Q: The target is the protein component of bacterial ribonuclease P.

Target sequence: MLPFKNRLTRKKDHEQVQKLGNFVSLDNIAIKFMPNDLRDVRVGIVVGLKYSKKAVERNLVKRMIREIVQAELKNMEKGVDIVIMARKREEEKTRNINFKKNIQEALTRGQLLIKTKEKI

Starting binder: DDEEALKLAEKFVKEVAKEFGATSYKIRSFSKQDGYYFVMIDFKNDDGDFYLFIEFDDKDILDVYLLDD

Structure prediction before any mutation:
């Protein structure tokens, strides 16, 4: 479960990211993101109405995305506000795989992952 | 172009506000990125206050995102 301190919940914070944020679009995932002054990561998640008109289904997708993001938190650059937008693109059969892969790739393209100095 | 995109934004905002039964609404922001347009709307109806993003291109609404609690 994504910790509450890592959730972007205030309208004015969403508005700032929407207005000023950088944009990455990848199939059924798009992100907008911008620096914040908090030395932490805050993540907002929105699911398109074309994806599902049923709130229960959208909330399930939000929970799934929160779990994906929680797994990445330690690897993310700090001091950023991010809005993740899930939208209709592909058939449902690949939905879980597409979300995780596309979120990871969007974070990579946005340079939001800490570069691991990898070489052992 | 920007003038045409703003006219579309106003049109799409009115359509979405009508669908949600808005008694009042206000455009909060408009942004344009790589052929995508985003409008944030603050509106009210009998059920409360609501915040939406509308994603659109030169022709159509691509999606509407309800910013929930």
């Amino acid at each position: 479960m994504l910790p509450f301190k890592n959730r972007l919940t205030r309208k004015k914070d969403h508005e700032q990211v929407q207005k000023l944020g950088n944009f990455v679009s990848l199939d059924n995932i798009a992100i907008k993101f911008m620096p914040n002054d908090l030395r932490d990561v805050r993540v907002g998640i929105v699911v398109g109405l074309k994806y599902s008109k049923k709130a229960v289904e959208r909330n399930l997708v939000k929970r799934m995305i929160r779990e994906i993001v929680q797994a990445e938190l330690k690897n993310m650059e700090k001091g950023v506000d991010i809005v993740i937008m899930a939208r209709k693109r592909e058939e449902e059969k690949t939905r879980n795989i597409n979300f995780k892969k596309n979120i990871q790739e969007a974070l990579t393209r946005g340079q939001l992952l800490i570069k691991t100095k990898e070489k052992i | 172009d920007d003038e045409e995109a703003l006219k579309l934004a106003e049109k799409f905002v009115k359509e979405v506000a009508k669908e949600f039964g808005a008694t009042s609404y206000k455009i909060r922001s408009f942004s344009k990125q790589d052929g995508y347009y985003f409008v944030m709307i603050d509106f009210k109806n009998d059920d409360g206050d609501f915040y939406l993003f509308i994603e659109f291109d030169d022709k159509d609404i691509l999606d509407v995102y309800l910013l929930d609690d």

A: All structures and binding outcomes here are computed predictions, not experimental findings.

Q: With the starting binder as the reference, what do R28D and Y65E do?

A: The mutant ranks far lower and has no reliable predicted placement, so the reference stands. The binder's Arg28 had a salt bridge to the target's Glu15, and its Tyr65, on strand 4, lay against the target's Val46, Val47, Gly48, Met85 and Arg87. Acids could spoil either contact.

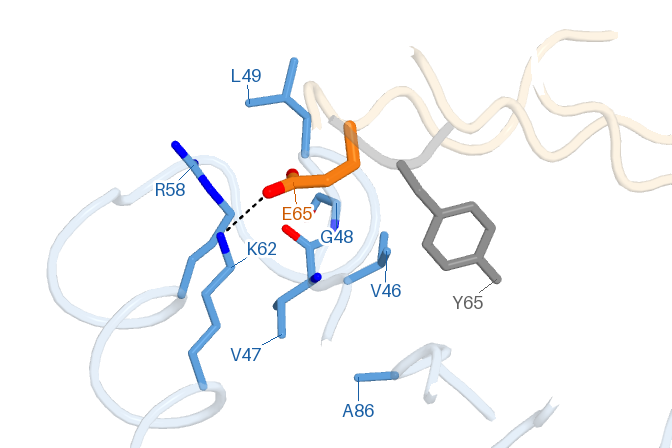
Y65E near target Val46, Val47 and Gly48, with the old side chain gray, the new orange and target residues blue. Each close-up shows one of several predicted models, with close polar atoms joined by dashes; the discussion ignores those that don't recur across predictions.

Q: What about L6K and Y51P?

A: The ranking hardly moves, and neither is kept. Binder position 6, on helix 1, makes no lasting target contact either way. On strand 3, proline touches the target's Lys11 as tyrosine did, suggesting that this contact needs no aromatic ring.

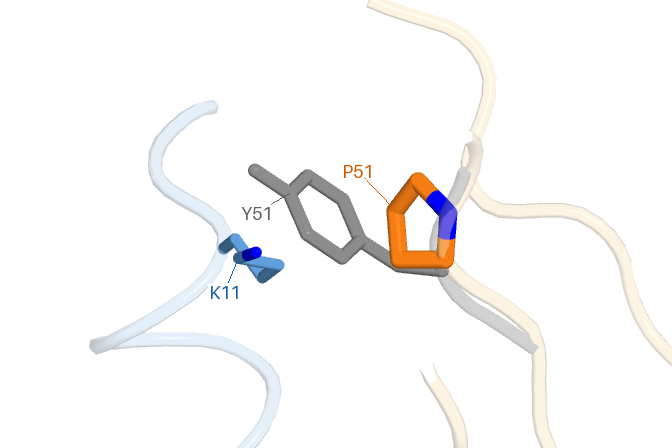
Y51P beside target Lys11.

Q: And S29V with Q33H?

A: This mutant ranks higher and becomes the reference. On strand 1, Ser29 touched the target's Lys19, while valine also reaches Glu15 and Gln18, plausibly covering their nonpolar stems. His33 gives up glutamine's hydrogen bond to the target's Gly21 backbone, keeps the Phe23 contact and hydrogen-bonds to Lys32. Either substitution could explain the gain.

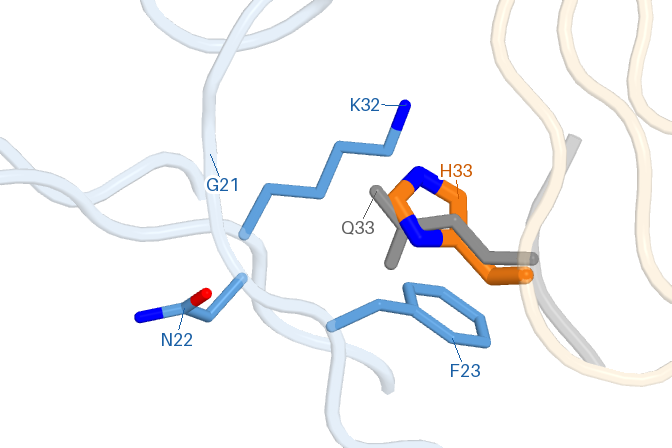
Q33H near target Gly21, Phe23 and Lys32.

Q: How does Y65Q fare?

A: It ranks far lower, with no trustworthy pose, and is dropped. Glutamine is uncharged but lacks tyrosine's broad ring, so the likely cause is lost packing over the target's Val46 to Gly48 and Met85.

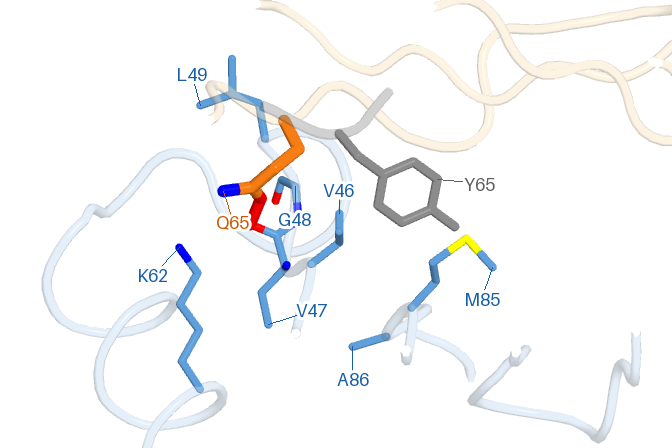
Y65Q near target Val46, Gly48 and Met85.

Q: What happens with R28K and E55W?

A: They rank about level with the reference, which stays. The binder's Lys28 loses arginine's salt bridge to the target's Glu15 and remains near the like-charged Lys11. On strand 3, Trp55 trades salt bridges with the target's Arg87 and Arg89 for contact with Phe23, Ala30 and Arg87. New packing may offset lost charge pairing.

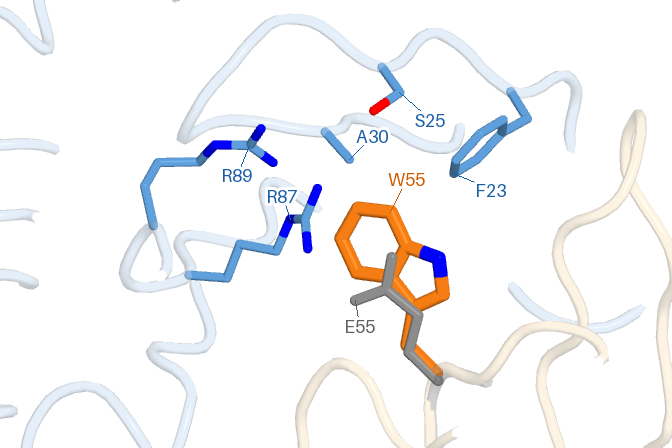
E55W among target Phe23, Ala30, Arg87 and Arg89.

Q: And E55Q with V64F?

A: The pair ranks lower and is set aside. Neutral Gln55 only grazes the target's Arg87, losing the salt bridges without tryptophan's compensating surface. On strand 4, Phe64 keeps valine's backbone hydrogen bond and contact with the target's Leu49, and adds Lys50. The lost charge is a plausible but unproven cause.

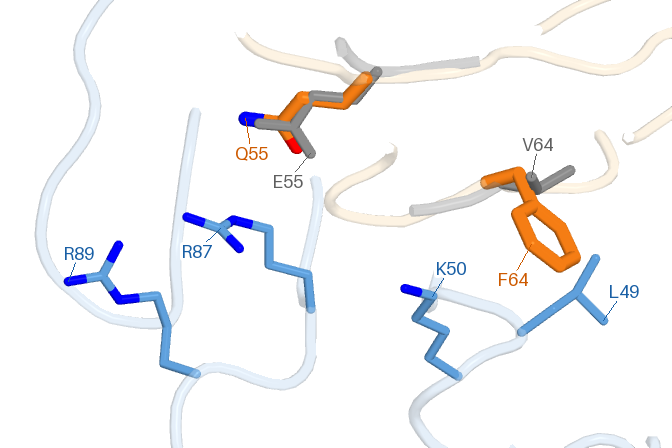
V64F and E55Q near target Leu49, Lys50, Arg87 and Arg89.

Q: What do F38Q and Y51Q do?

A: The mutant ranks far lower, cannot be placed reliably and is discarded. The binder's Phe38, on strand 2, rested against the target's Phe23, Lys32 and Met85, a largely nonpolar patch ill suited to glutamine. Since position 51 tolerated proline, F38Q is the likelier cause, though it is not isolated.

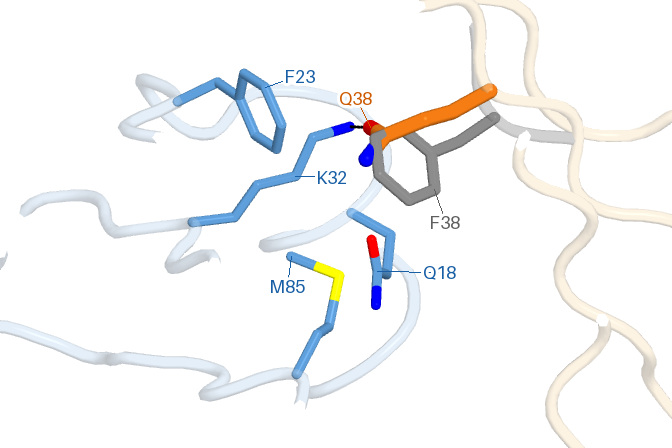
F38Q near target Phe23, Lys32 and Met85.

Q: How about F53Y and D63Y?

A: Together they rank lower, leaving the reference unchanged. On strand 3, Tyr53 keeps the contact with the target's Gln18, adds Val46 and hydrogen-bonds to His14. On strand 4, however, Asp63 hydrogen-bonded to the backbone of the target's Leu49 and Lys50, whereas tyrosine lies against Arg87 instead. The binder's Ile61 also loses its backbone bond to Lys50, so a loosened hold on this loop may outweigh the additions.

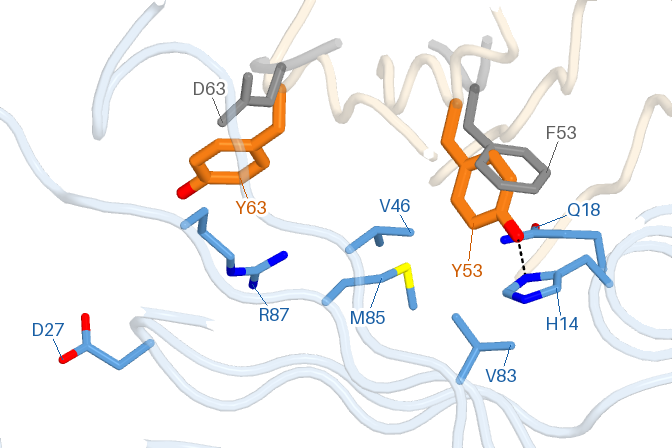
D63Y and F53Y near target His14, Gln18, Val46 and Arg87.

Q: And Y36M with E55D?

A: These rank lower and are not kept. On strand 2, Met36 retains tyrosine's contact with the target's Phe23 but not Ser25. Asp55 keeps the charge yet loses the salt bridges, probably because it is too short to reach the target's arginines.

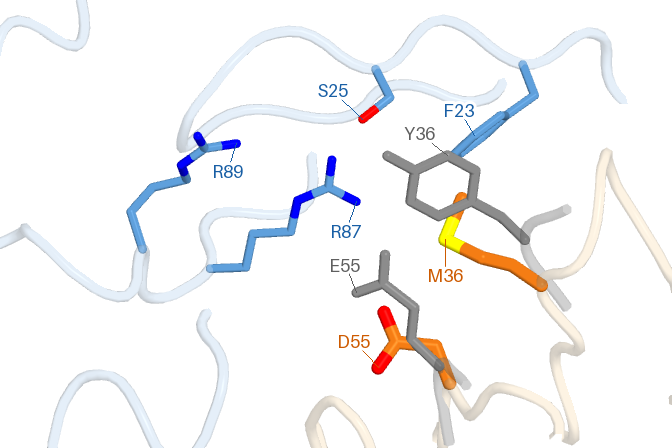
Y36M and E55D near target Phe23, Ser25, Arg87 and Arg89.

Q: What comes of M40L and F53I?

A: The mutant ranks higher and is the new reference. On strand 2, Leu40 keeps methionine's contact with the target's Glu15 but loses Lys11, while Ile53 touches Gln18 as phenylalanine did. The binder's Arg28 no longer crowds the target's Lys11, though its Asp42 loses a salt bridge there. Branched aliphatic side chains may fit this helix better, but the contacts give no clear explanation.

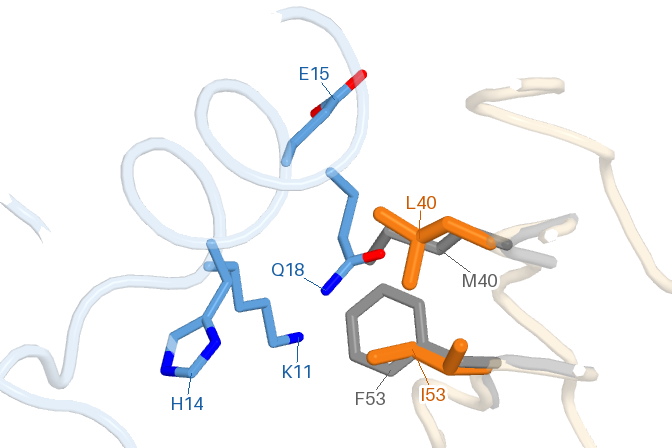
F53I and M40L beside target Lys11, Glu15 and Gln18.

Q: What does Y65E do by itself?

A: It ranks far lower, without a dependable pose, and is dropped. Even with Arg28 intact, putting a charge in place of the binder's ring over the target's Val46 and Met85 is enough to undo the predicted interface.

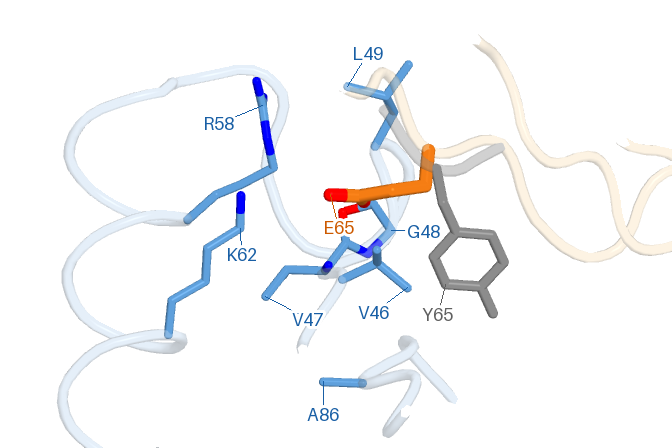
Y65E laid onto the earlier design's pose, near target Val46, Val47 and Gly48.

Q: And E19L with Y65F?

A: The result ranks lower, so the reference holds. Phe65 preserves tyrosine's packing partners, supporting the ring's importance. On helix 1, Leu19 loses glutamate's marginal contact with the target's Lys53. Either the missing hydroxyl or the missing charge could be responsible.

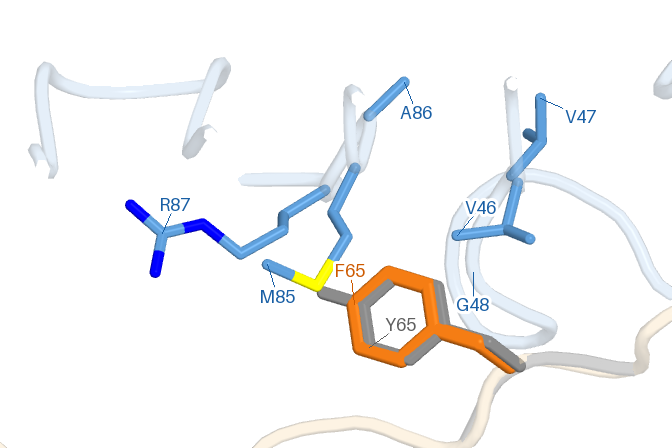
Y65F against target Val46, Gly48, Met85 and Arg87.

Q: How do V29Y and V64Y compare?

A: They rank lower and are left behind. The binder's Tyr29 still meets the target's Glu15, Gln18 and Lys19, and Tyr64 keeps the backbone bond and contact with Leu49. The larger rings find no new partners, but the contacts do not explain the decline.

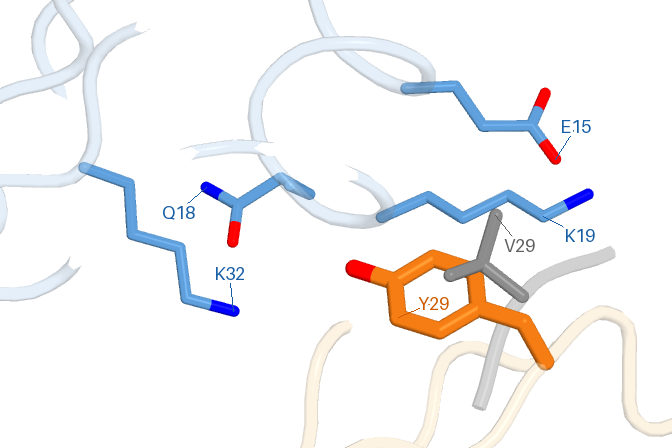
V29Y beside target Glu15, Gln18 and Lys19.

Q: What about R28Y and L66F?

A: This pair ranks lower and is not adopted. Tyr28 keeps the contact with the target's Glu15 and hydrogen-bonds to Lys11. On strand 4, Phe66 settles against the target's Leu49, where leucine brushed Val46, Leu49, Arg58 and Lys62. These apparent gains leave the drop unexplained.

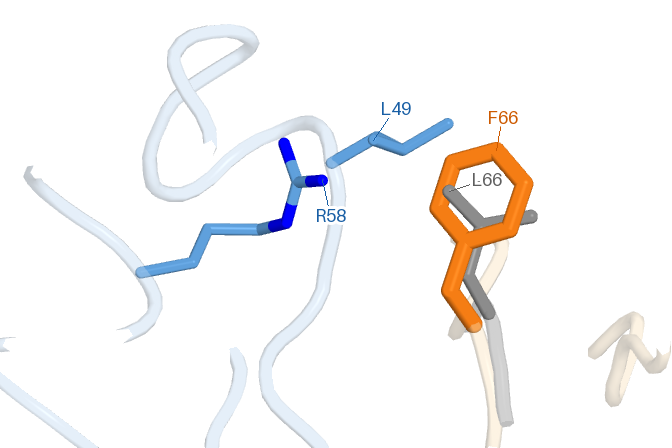
L66F near target Leu49 and Arg58.

Q: And L62I?

A: It ranks higher and becomes the reference. On strand 4, leucine skimmed the target's Lys50, and isoleucine skims Arg87 too. The binder's Glu55 and Asp63 gain packing against Arg87, and its Ile61 against Lys50. Isoleucine favors strand conformations, so it may help by positioning these neighbors.

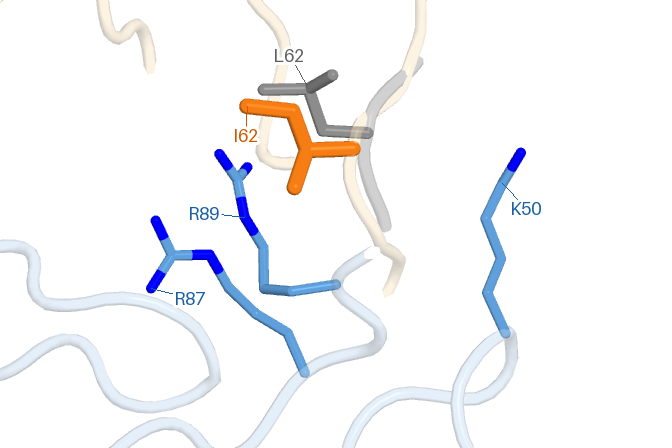
L62I near target Lys50 and Arg87.

Q: What do E4L and D68N do?

A: The mutant ranks higher and takes over as the reference. Neither binder position 4, on helix 1, nor 68, in the tail, holds a target contact before or after, and Ile61 loses its packing against the target's Lys50. The contacts do not account for the gain.

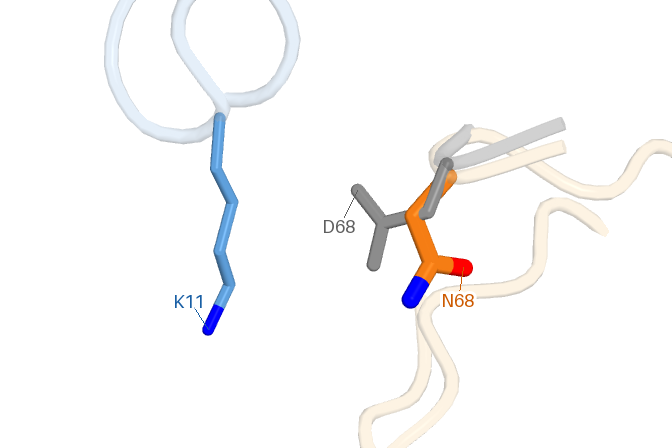
D68N with target Lys11.

Q: And V29I with D69K?

A: They rank far lower and are discarded. Ile29 retains only the target's Lys19, losing Glu15 and Gln18. At the binder's end, Asp69 had salt bridges to the target's Arg58 and Lys62, whereas lysine just grazes Lys62 and probably repels both. Ile61 also loses its backbone bond to the target's Lys50. The blame cannot be divided.

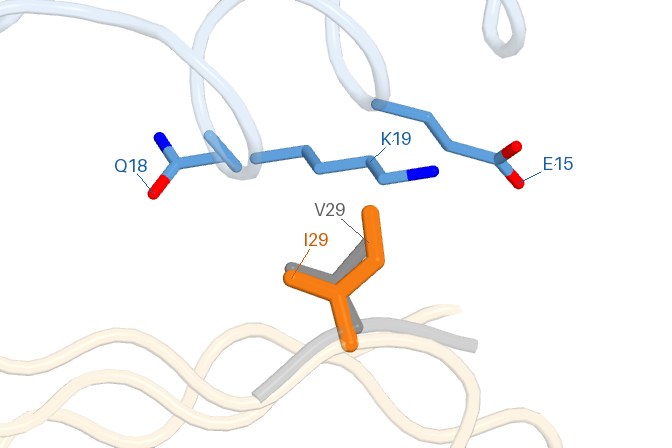
V29I beside target Glu15, Gln18 and Lys19.

Q: How do D1S and L67V fare?

A: The ranking is essentially unchanged, and the reference stays. Binder position 1 stays clear of the target, and in the tail valine touches the target's His14 as leucine did.

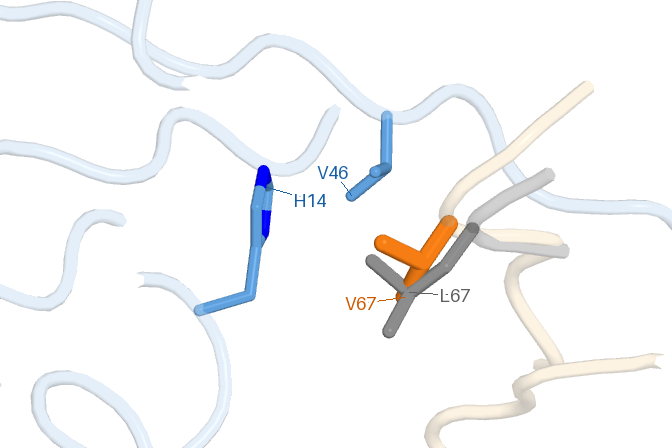
L67V near target His14 and Val46.

Q: Which design is best overall?

A: The one carrying E4L, S29V, Q33H, M40L, F53I, L62I and D68N. It ranks far higher than the start, with a confidently predicted interface.

Final binder: DDELALKLAEKFVKEVAKEFGATSYKIRVFSKHDGYYFVLIDFKNDDGDFYLIIEFDDKDIIDVYLLND

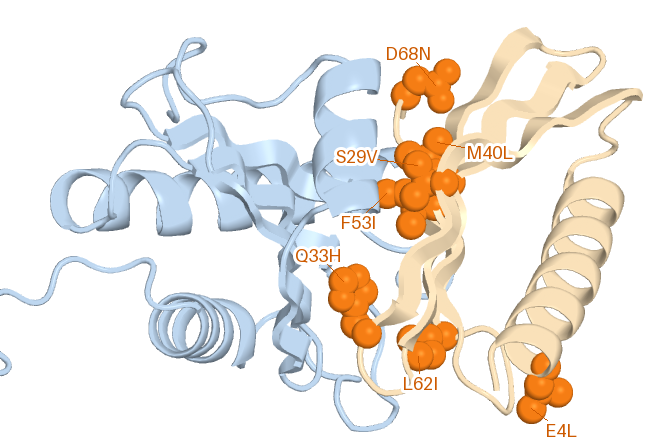
The final complex, target pale blue and binder pale orange, with side chains changed from the start as orange spheres.

Q: What does this target want from a binder?

A: The predictions most clearly favor an aromatic ring at binder position 65, preferably tyrosine, over the target's Val46 to Gly48 and Met85. Beside it, Asp63 and the backbones of Ile61 and Val64 hydrogen-bond to the target's Leu49 and Lys50 loop, with isoleucine preferred at 62.

Evidence from paired substitutions is less certain. It favors the binder's Phe38, Tyr36 and His33 around the target's Phe23, and compact nonpolar Val29, Leu40 and Ile53 against the helix bearing Glu15 and Gln18. Acids suit the basic patches, with the binder's Glu55 facing Arg87 and its Asp69 facing Arg58 and Lys62, although tryptophan appears tolerated at 55.

The predictions argue against polar replacements for the rings at 65 and probably 38, bulkier residues at 29, 63 and 64, a shortened acid at 55, and a positive charge at 69.